The starting design is a nanobody (VHH) of 113 residues, modelled against a dienelactone hydrolase domain-containing protein from Cyanophyceae.

Target sequence: MSQIEIKTTHVRVPNQDLQIEAYLAQPAREGKFAAVIVFQEIFGVNSNIREITELIAQQGYVAIAPAMYQRIAPGFTRDFSPEHLAFSPEAYQLGLQYYQQVKYAEIFSDIQAAIAYLKTLPSANRYLEDKGDDCDRELLVV

Starting design: EVQLVESGGGVVQPGGSLRLSCVASRIITDFDPMAWYRQTPGNQRDWLATIFGRLGLYYADSVKGRFTVSRDNAKNTVYLQMNSLRPEDTALYYCRDFLYGYWGQGTLVTVSS

A model of the two together, with the target as the first chain:
Amino acid sequence: MSQIEIKTTHVRVPNQDLQIEAYLAQPAREGKFAAVIVFQEIFGVNSNIREITELIAQQGYVAIAPAMYQRIAPGFTRDFSPEHLAFSPEAYQLGLQYYQQVKYAEIFSDIQAAIAYLKTLPSANRYLEDKGDDCDRELLVV
Amino acid sequence: EVQLVESGGGVVQPGGSLRLSCVASRIITDFDPMAWYRQTPGNQRDWLATIFGRLGLYYADSVKGRFTVSRDNAKNTVYLQMNSLRPEDTALYYCRDFLYGYWGQGTLVTVSS
């Protein structure tokens, strides 16, 4: 199976007065690609979420992972070792507390801002246009 | 005390498949990290797979592409689907609840012709 070479960057997605930190991965070559928004888990946009974002981009997508804790705990991320599952109980409880504070209306607004940001990229295709139900179906990760 | 009960082990020929189950005595959610290990006599337990969150699926290189971890939270159960089994997969298989650190008693898998 061929994997596409990618480029990655950290970006800021504006949503009114908020600047949402986000991880962006996209094919390195020219082309039009569908877009995917990668939804973080309880530890923020950590190394695992960034790896998933990169794997999606390697399949021919423009993938972005916005920080859903930007209003609650800006910059909060925690990594863990899946082989040893090494994380502190305090980090786990904080991640769970922040996840429980997330409000759907605010997240929906942040996702819309991420979609608007993706539309500014030359690599994103028309699949994110107003008649494209696929952009709602491409919001896959909670 | 959390109890974990593994099942589904047995004898299978090389190239065969088995599905292991691990039933927990507590409510398991997507936020509970669960993992599978295996052990041969005289050796340490080897990590195989971890499931954490909706997309957090992690595999040791030795089983990647052959084993799949999954869960059914309604049944408080974690599964390990093992395909393309090899004689070196013969071991006692354990699940682990990392939040509380407990191990199950294991289920034996024997791969032999």
């Amino acid at each position: 199976m061929s994997q596409i070479e990618i480029k990655t960057t950290h970006v800021r997605v504006p949503n009114q007065d908020l600047q949402i930190e986000a991880y962006l991965a996209q094919p390195a070559r020219e082309g039009k690609f569908a877009a995917v928004i990668v939804f973080q888990e309880i530890f923020g946009v950590n190394s695992n979420i960034r790896e998933i974002t990169e794997l999606i981009a390697q399949q021919g997508y423009v993938a972005i992972a916005p920080a859903m804790y930007q209003r609650i705990a800006p910059g909060f991320t925690r990594d863990f070792s899946p082989e040893h599952l090494a994380f502190s109980p305090e980090a786990y409880q904080l991640g769970l507390q922040y996840y429980q504070q997330v409000k759907y209306a605010e997240i929906f607004s942040d996702i819309q801002a991420a979609i608007a940001y993706l539309k500014t990229l030359p690599s994103a295709n028309r699949y994110l246009e107003d008649k494209g139900d696929d952009c709602d179906r491409e919001l896959l990760v909670v | 005390e959390v109890q974990l009960v593994e099942s589904g082990g047995g004898v299978v020929q090389p190239g065969g498949s088995l599905r292991l189950s691990c039933v927990a005595s507590r409510i398991i959610t997507d936020f509970d990290p669960m993992a599978w290990y295996r052990q041969t006599p005289g050796n340490q337990r080897d990590w195989l797979a971890t499931i954490f969150g909706r997309l957090g699926l992690y595999y040791a290189d030795s089983v990647k592409g052959r084993f799949t971890v999954s869960r059914d939270n309604a049944k408080n159960t974690v599964y390990l689907q093992m395909n393309s089994l090899r004689p070196e997969d013969t071991a006692l298989y354990y699940c682990r609840d990392f939040l509380y650190g407990y191990w199950g008693q294991g289920t034996l898998v024997t791969v032999s012709s």

Numbering is sequential along each chain, not by an antibody scheme. The binder's CDR1 and CDR2 lie against target loops around Ile42 and Phe80, CDR1 and CDR3 reach the helix carrying Tyr92, and framework residues Tyr37 and Trp47 hydrogen-bond to the target's backbone. All structures and binding effects here are computed, and none is measured in a laboratory.

## Step 1: Y58L

Is the Y58L variant worth synthesizing for tighter predicted binding?

Prediction: No, it probably binds worse. In CDR2, Tyr58 hydrogen-bonds to the target's Asn48 and rests against Phe80 and Pro82. Leucine has neither ring nor hydroxyl, which may explain the loss, though the variant cannot be placed reliably.

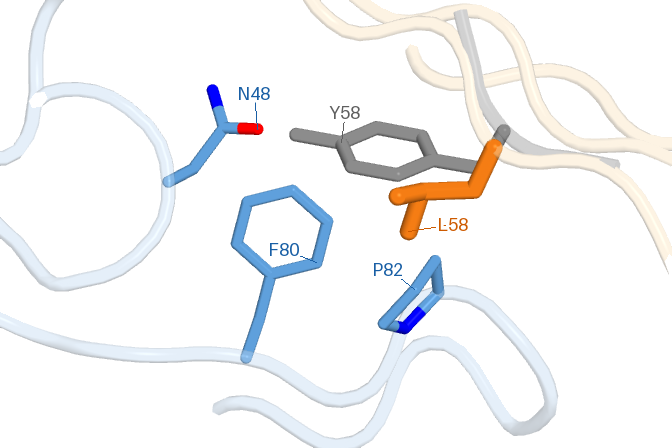
Y58L laid onto the earlier pose near target Asn48, Phe80 and Pro82, with the old side chain gray, the new one orange and target residues blue. Each close-up shows one of several predicted models, with close polar atoms joined by dashes; some don't hold up in repeat predictions, and the text doesn't count them.

## Step 2: G56S

Where does G56S land relative to the running best?

Prediction: Below it, with an uncertain pose. Gly56 in CDR2 has no lasting target contact, so contacts offer no explanation. The loop may need glycine's backbone freedom.

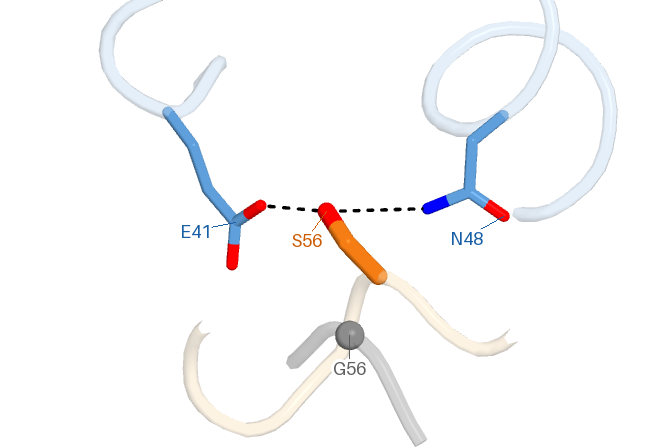
G56S near target Glu41 and Asn48.

## Step 3: F31W+Y58V

Does F31W+Y58V make the modelled association less stable?

Prediction: Yes, and no dependable pose emerges. In CDR1, Phe31 nestles against the target's Ile42, Leu96 and Tyr99, and its backbone hydrogen-bonds to Tyr92. Tryptophan adds bulk there while valine removes the binder's Tyr58 ring, so either could be responsible.

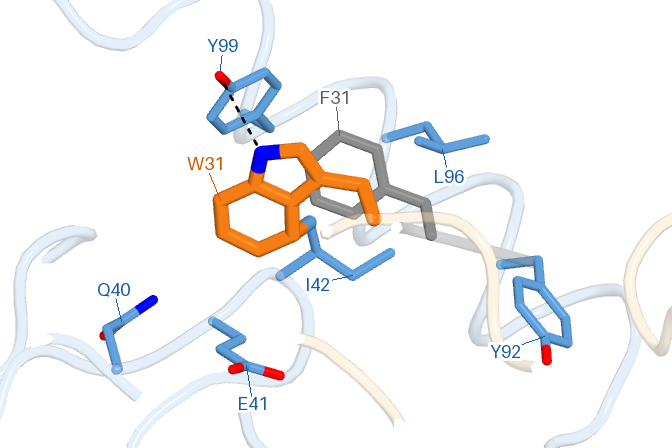
F31W among target Ile42, Tyr92, Leu96 and Tyr99.

## Step 4: Y58S

Is Y58S expected to make the binder stick better?

Prediction: No, binding worsens and the placement is unclear. Serine keeps a hydroxyl but is probably too short to replace tyrosine against the target's Asn48, Phe80 and Pro82.

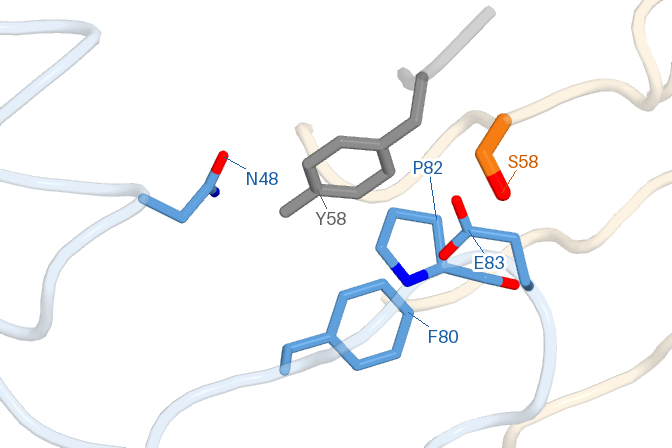
Y58S near target Asn48, Phe80 and Pro82.

## Step 5: F31Y+Y58M

Would swapping the running best for F31Y+Y58M improve our hit?

Prediction: No, it is a setback, without a settled pose. Tyrosine brings a hydroxyl toward the target's largely hydrophobic Ile42 and Leu96 patch, and methionine lacks the hydroxyl that bonds to Asn48. Their effects cannot be separated.

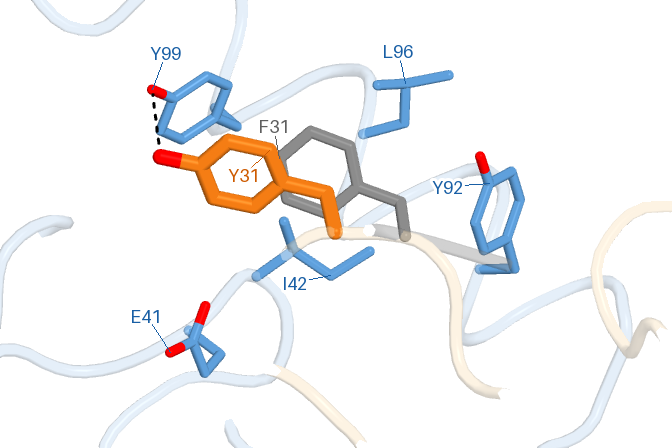
F31Y beside target Ile42, Tyr92, Leu96 and Tyr99.

## Step 6: D32G+L99D

True or false: D32G+L99D would cost the binder some predicted binding.

Prediction: True, and the pose is in doubt. Asp32 in CDR1 only grazes the target's Tyr92, while Leu99 in CDR3 leans on it. A charge beside that ring may be costly, or glycine may loosen CDR1.

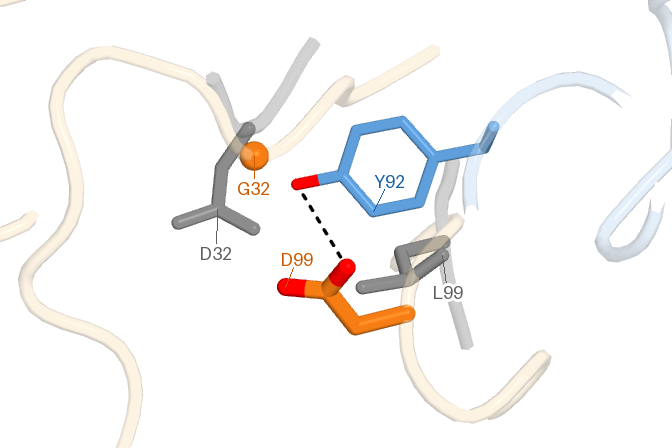
L99D and D32G around target Tyr92.

## Step 7: P33W

Is P33W worth making for tighter predicted binding?

Prediction: No, it likely binds worse, and its position is unresolved. Pro33 in CDR1 fits against the target's Leu85 and Phe87. Tryptophan may crowd them, and it gives up proline's rigidity.

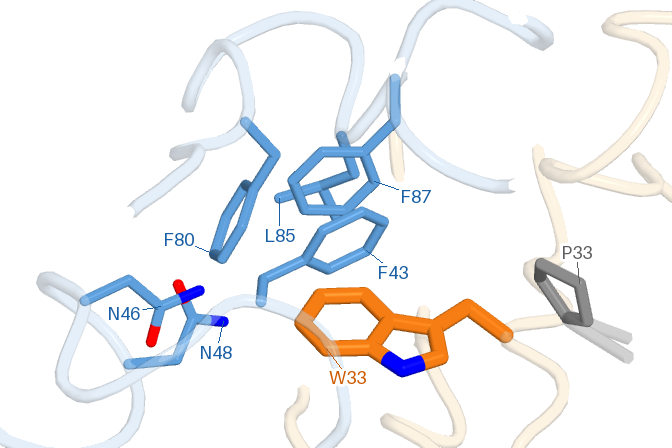
P33W near target Phe43, Phe80, Leu85 and Phe87.

## Step 8: L55D

Where does L55D stand against the running best?

Prediction: Below it, with no trustworthy pose. Leu55 in CDR2 touches the target's Ile52 and hydrogen-bonds through its backbone to Glu41. Aspartate plausibly suits neither a hydrophobic neighbor nor an acidic one.

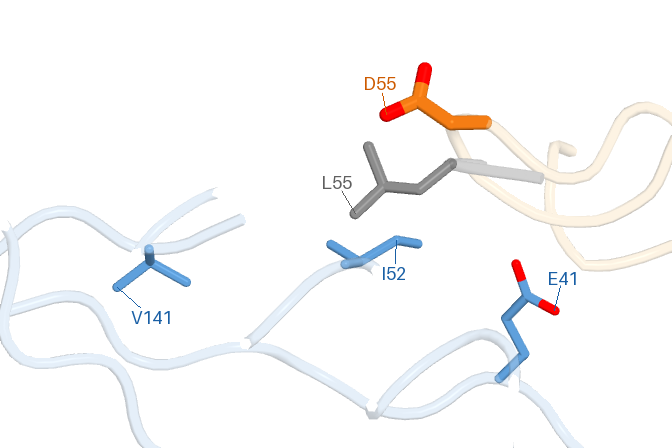
L55D near target Glu41, Ile52 and Val141.

## Step 9: F31V+F98G

Does F31V+F98G destabilize the modelled complex?

Prediction: No, association becomes more stable, and this variant becomes the running best. Val31 keeps the target's Ile42, Leu96 and Tyr99 but loses the backbone bond to Tyr92. In CDR3, Phe98 lies against the target's His84 and Leu85, whereas Gly98 merely brushes Leu85 and Phe87.

Elsewhere, the binder's Pro33 trades Leu85 and Phe87 for Phe80, its Ala35 gains Leu85, its Thr50 gains Phe80, and its Leu55 loses the bond to Glu41. Less bulk may let the surfaces settle together, but neither edit can be credited alone.

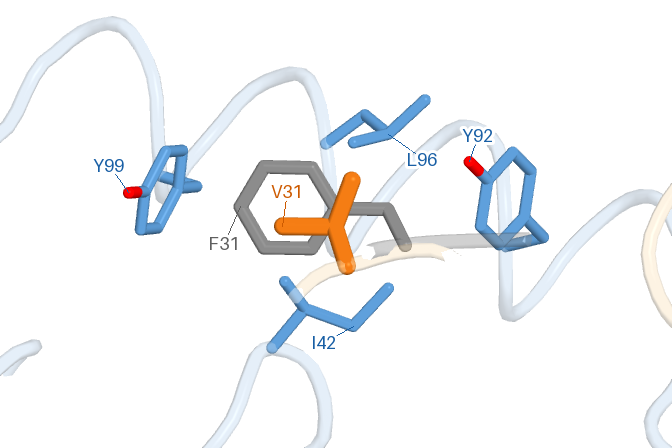
F31V beside target Ile42, Tyr92, Leu96 and Tyr99.

## Step 10: L55M

Does L55M help the modelled binder hold the target?

Prediction: Yes, binding improves, and the edit joins the running best. Leu55 now touches the target's Ile52 and Val142. Met55 keeps only Val142, while the binder's Tyr58 gains a hydrogen bond to Glu41. A flexible, unbranched hydrophobic chain may let CDR2 seat better.

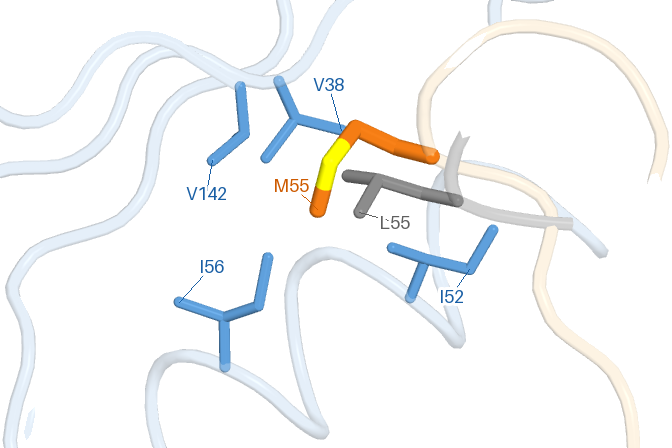
L55M near target Val38, Ile52, Ile56 and Val142.

## Step 11: P33I+M55S

Would switching to P33I+M55S improve our hit?

Prediction: No, it is a large setback, and the docking is uncertain. Isoleucine replaces the rigid proline on the target's Phe80, and small, polar serine replaces the methionine on Val142. Either could do the damage.

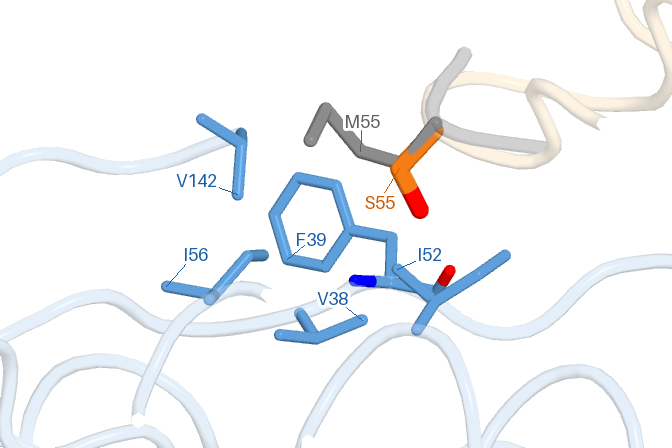
M55S laid onto the earlier pose near target Val38, Phe39, Ile52 and Val142.

## Step 12: Y58S

True or false: Y58S would cost the current running best some predicted binding.

Prediction: True, a great deal, and no clear pose remains. Tyr58 now hydrogen-bonds to the target's Glu41 and lies against Glu41, Asn48, Ile52 and Pro82. Serine presumably cannot span that site.

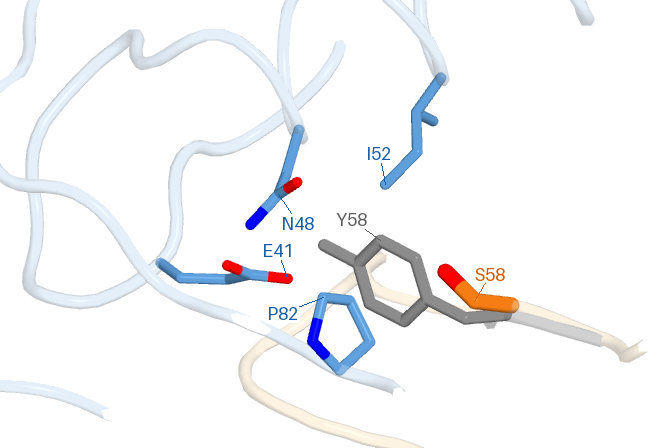
Y58S laid onto the earlier pose near target Glu41, Asn48, Ile52 and Pro82.

## Step 13: Y58M

Does Y58M merit synthesis for tighter predicted binding?

Prediction: No, it probably binds far worse, and cannot be positioned with confidence. Methionine offers length but no flat ring or hydrogen-bond donor for the target's Glu41. Together with the leucine and serine results, this suggests that both ring and hydroxyl may matter.

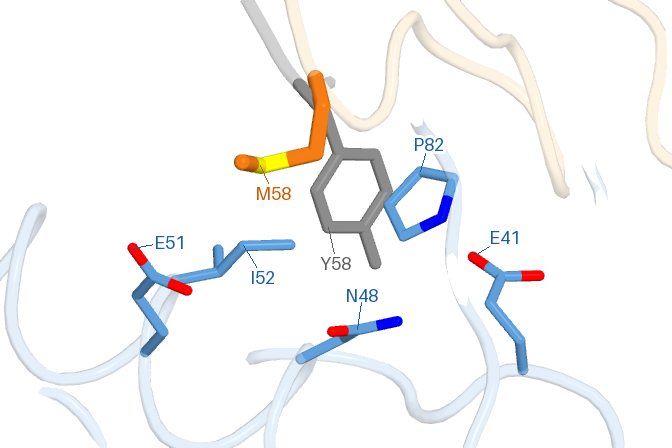
Y58M near target Glu41, Asn48, Ile52 and Pro82.

## Step 14: F52M+G98Y

Where does F52M+G98Y land relative to the running best?

Prediction: Far below it, with a doubtful pose. Phe52 in CDR2 sits among the target's Glu41, Ile42, Phe43 and Phe80. Methionine forfeits aromatic packing there, while tyrosine returns bulk near Leu85 and Phe87. Both are plausible causes.

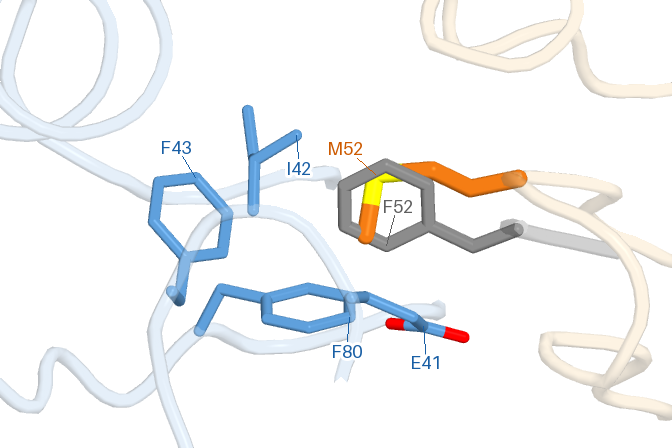
F52M among target Glu41, Ile42, Phe43 and Phe80.

## Step 15: Y100T

Does Y100T make the computed association less stable?

Prediction: No, it becomes more stable, and the edit enters the running best. Neither tyrosine nor threonine at this CDR3 position keeps a steady hold on the target, so contacts do not explain the gain.

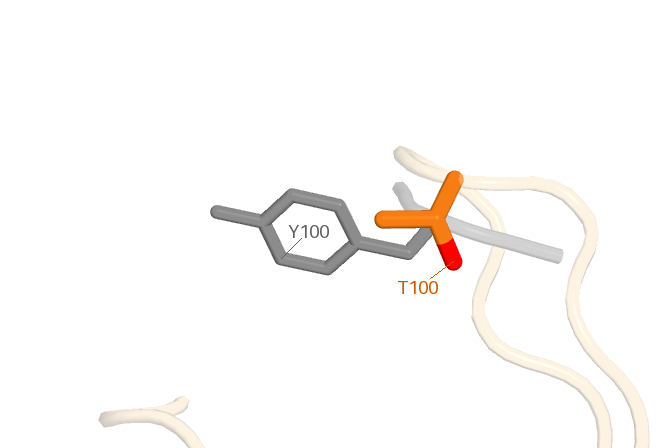
Y100T, with no target residue close enough to be drawn.

## Step 16: A35I

Is A35I expected to tighten the binder's grip?

Prediction: No, binding gets much worse. Both residues at this CDR1 position touch the target's Leu85. With isoleucine, the binder's Arg54 gains a backbone bond to Glu41, but three binder-to-target contacts go: Val31 to Leu96, Pro33 to Phe80, and Phe52 to Glu41. The larger side chain may prop the interface open.

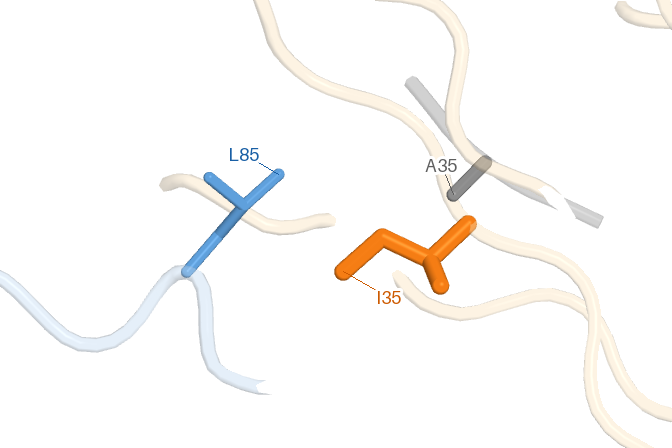
A35I beside target Leu85.

## Step 17: L99F

Would replacing the running best with L99F be an improvement?

Prediction: No, it is a setback. Leucine and phenylalanine both rest on the target's Tyr92, so the contacts leave the drop unexplained. The rigid ring may simply fit less well.

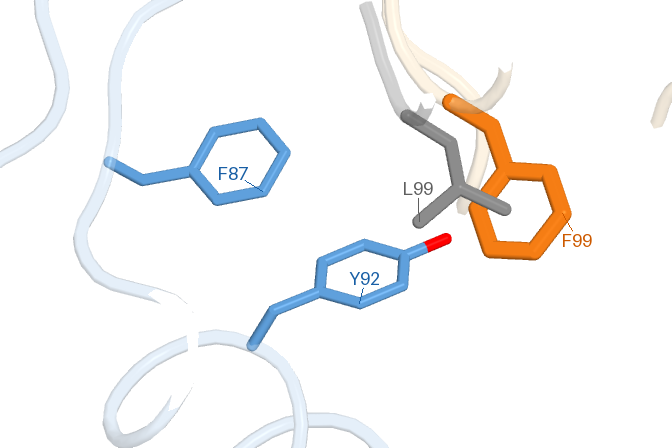
L99F near target Phe87 and Tyr92.

## Step 18: G98L

True or false: G98L would sacrifice some predicted binding.

Prediction: True, the loss is large. Leucine presses on the target's Leu85, which glycine only skims. The binder gains hydrogen bonds from Val31 to Tyr92, Arg54 to Glu41, and Tyr58 to Asn48. However, its Val31 leaves Tyr99, Pro33 leaves Phe80, and Ala35 leaves Leu85. Bulk here seems to disrupt packing that the new bonds cannot replace.

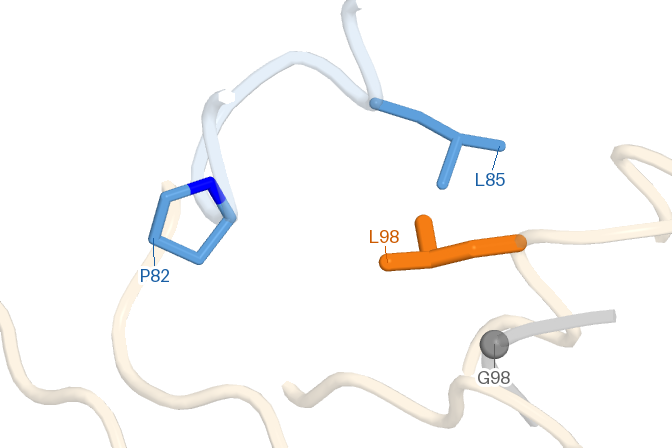
G98L near target Pro82 and Leu85.

## What the predictions favor

The best design overall carries F31V+L55M+F98G+Y100T. Its predicted binding is far better than the start's, and its modelled interface is moderately confident.

Final design: EVQLVESGGGVVQPGGSLRLSCVASRIITDVDPMAWYRQTPGNQRDWLATIFGRMGLYYADSVKGRFTVSRDNAKNTVYLQMNSLRPEDTALYYCRDGLTGYWGQGTLVTVSS

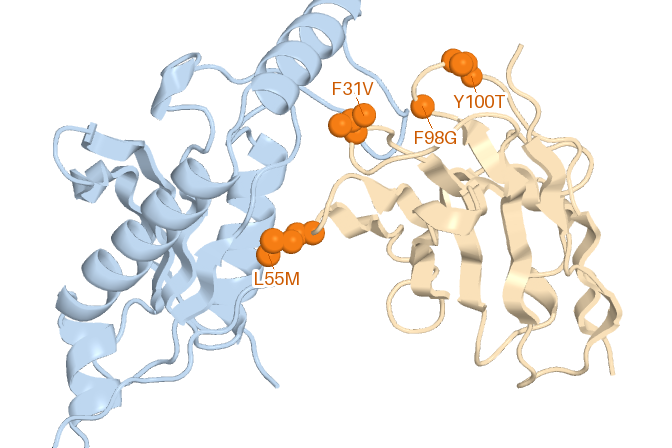
The whole final complex, with the target pale blue, the binder pale orange and side chains that differ from the start as orange spheres.

The predictions favor an aromatic CDR2: Tyr58 bonding to the target's Glu41 and touching Asn48, Ile52 and Pro82, with Phe52 beside Ile42, Phe43 and Phe80. Binder position 55 suits a flexible hydrophobic chain, with methionine reaching the target's Val38, Phe39 and Val142. The binder's Val31 covers the target's Ile42, Leu96 and Tyr99, and its Leu99 meets Tyr92.

Around the target's Leu85, the models prefer compact binder residues: Pro33, Ala35 and Gly98. The binder's Arg96 also touches Leu85, and its Tyr37, Trp47 and Thr50 hydrogen-bond to the backbone of target Pro82 and Glu83, though these four are never varied. Away from direct contact, Gly56 and Thr100 are preferred.

The predictions discourage replacing the binder's Tyr58, putting aspartate at 55 or phenylalanine at 99, and adding bulk at 33, 35 or 98, even when it brings new hydrogen bonds.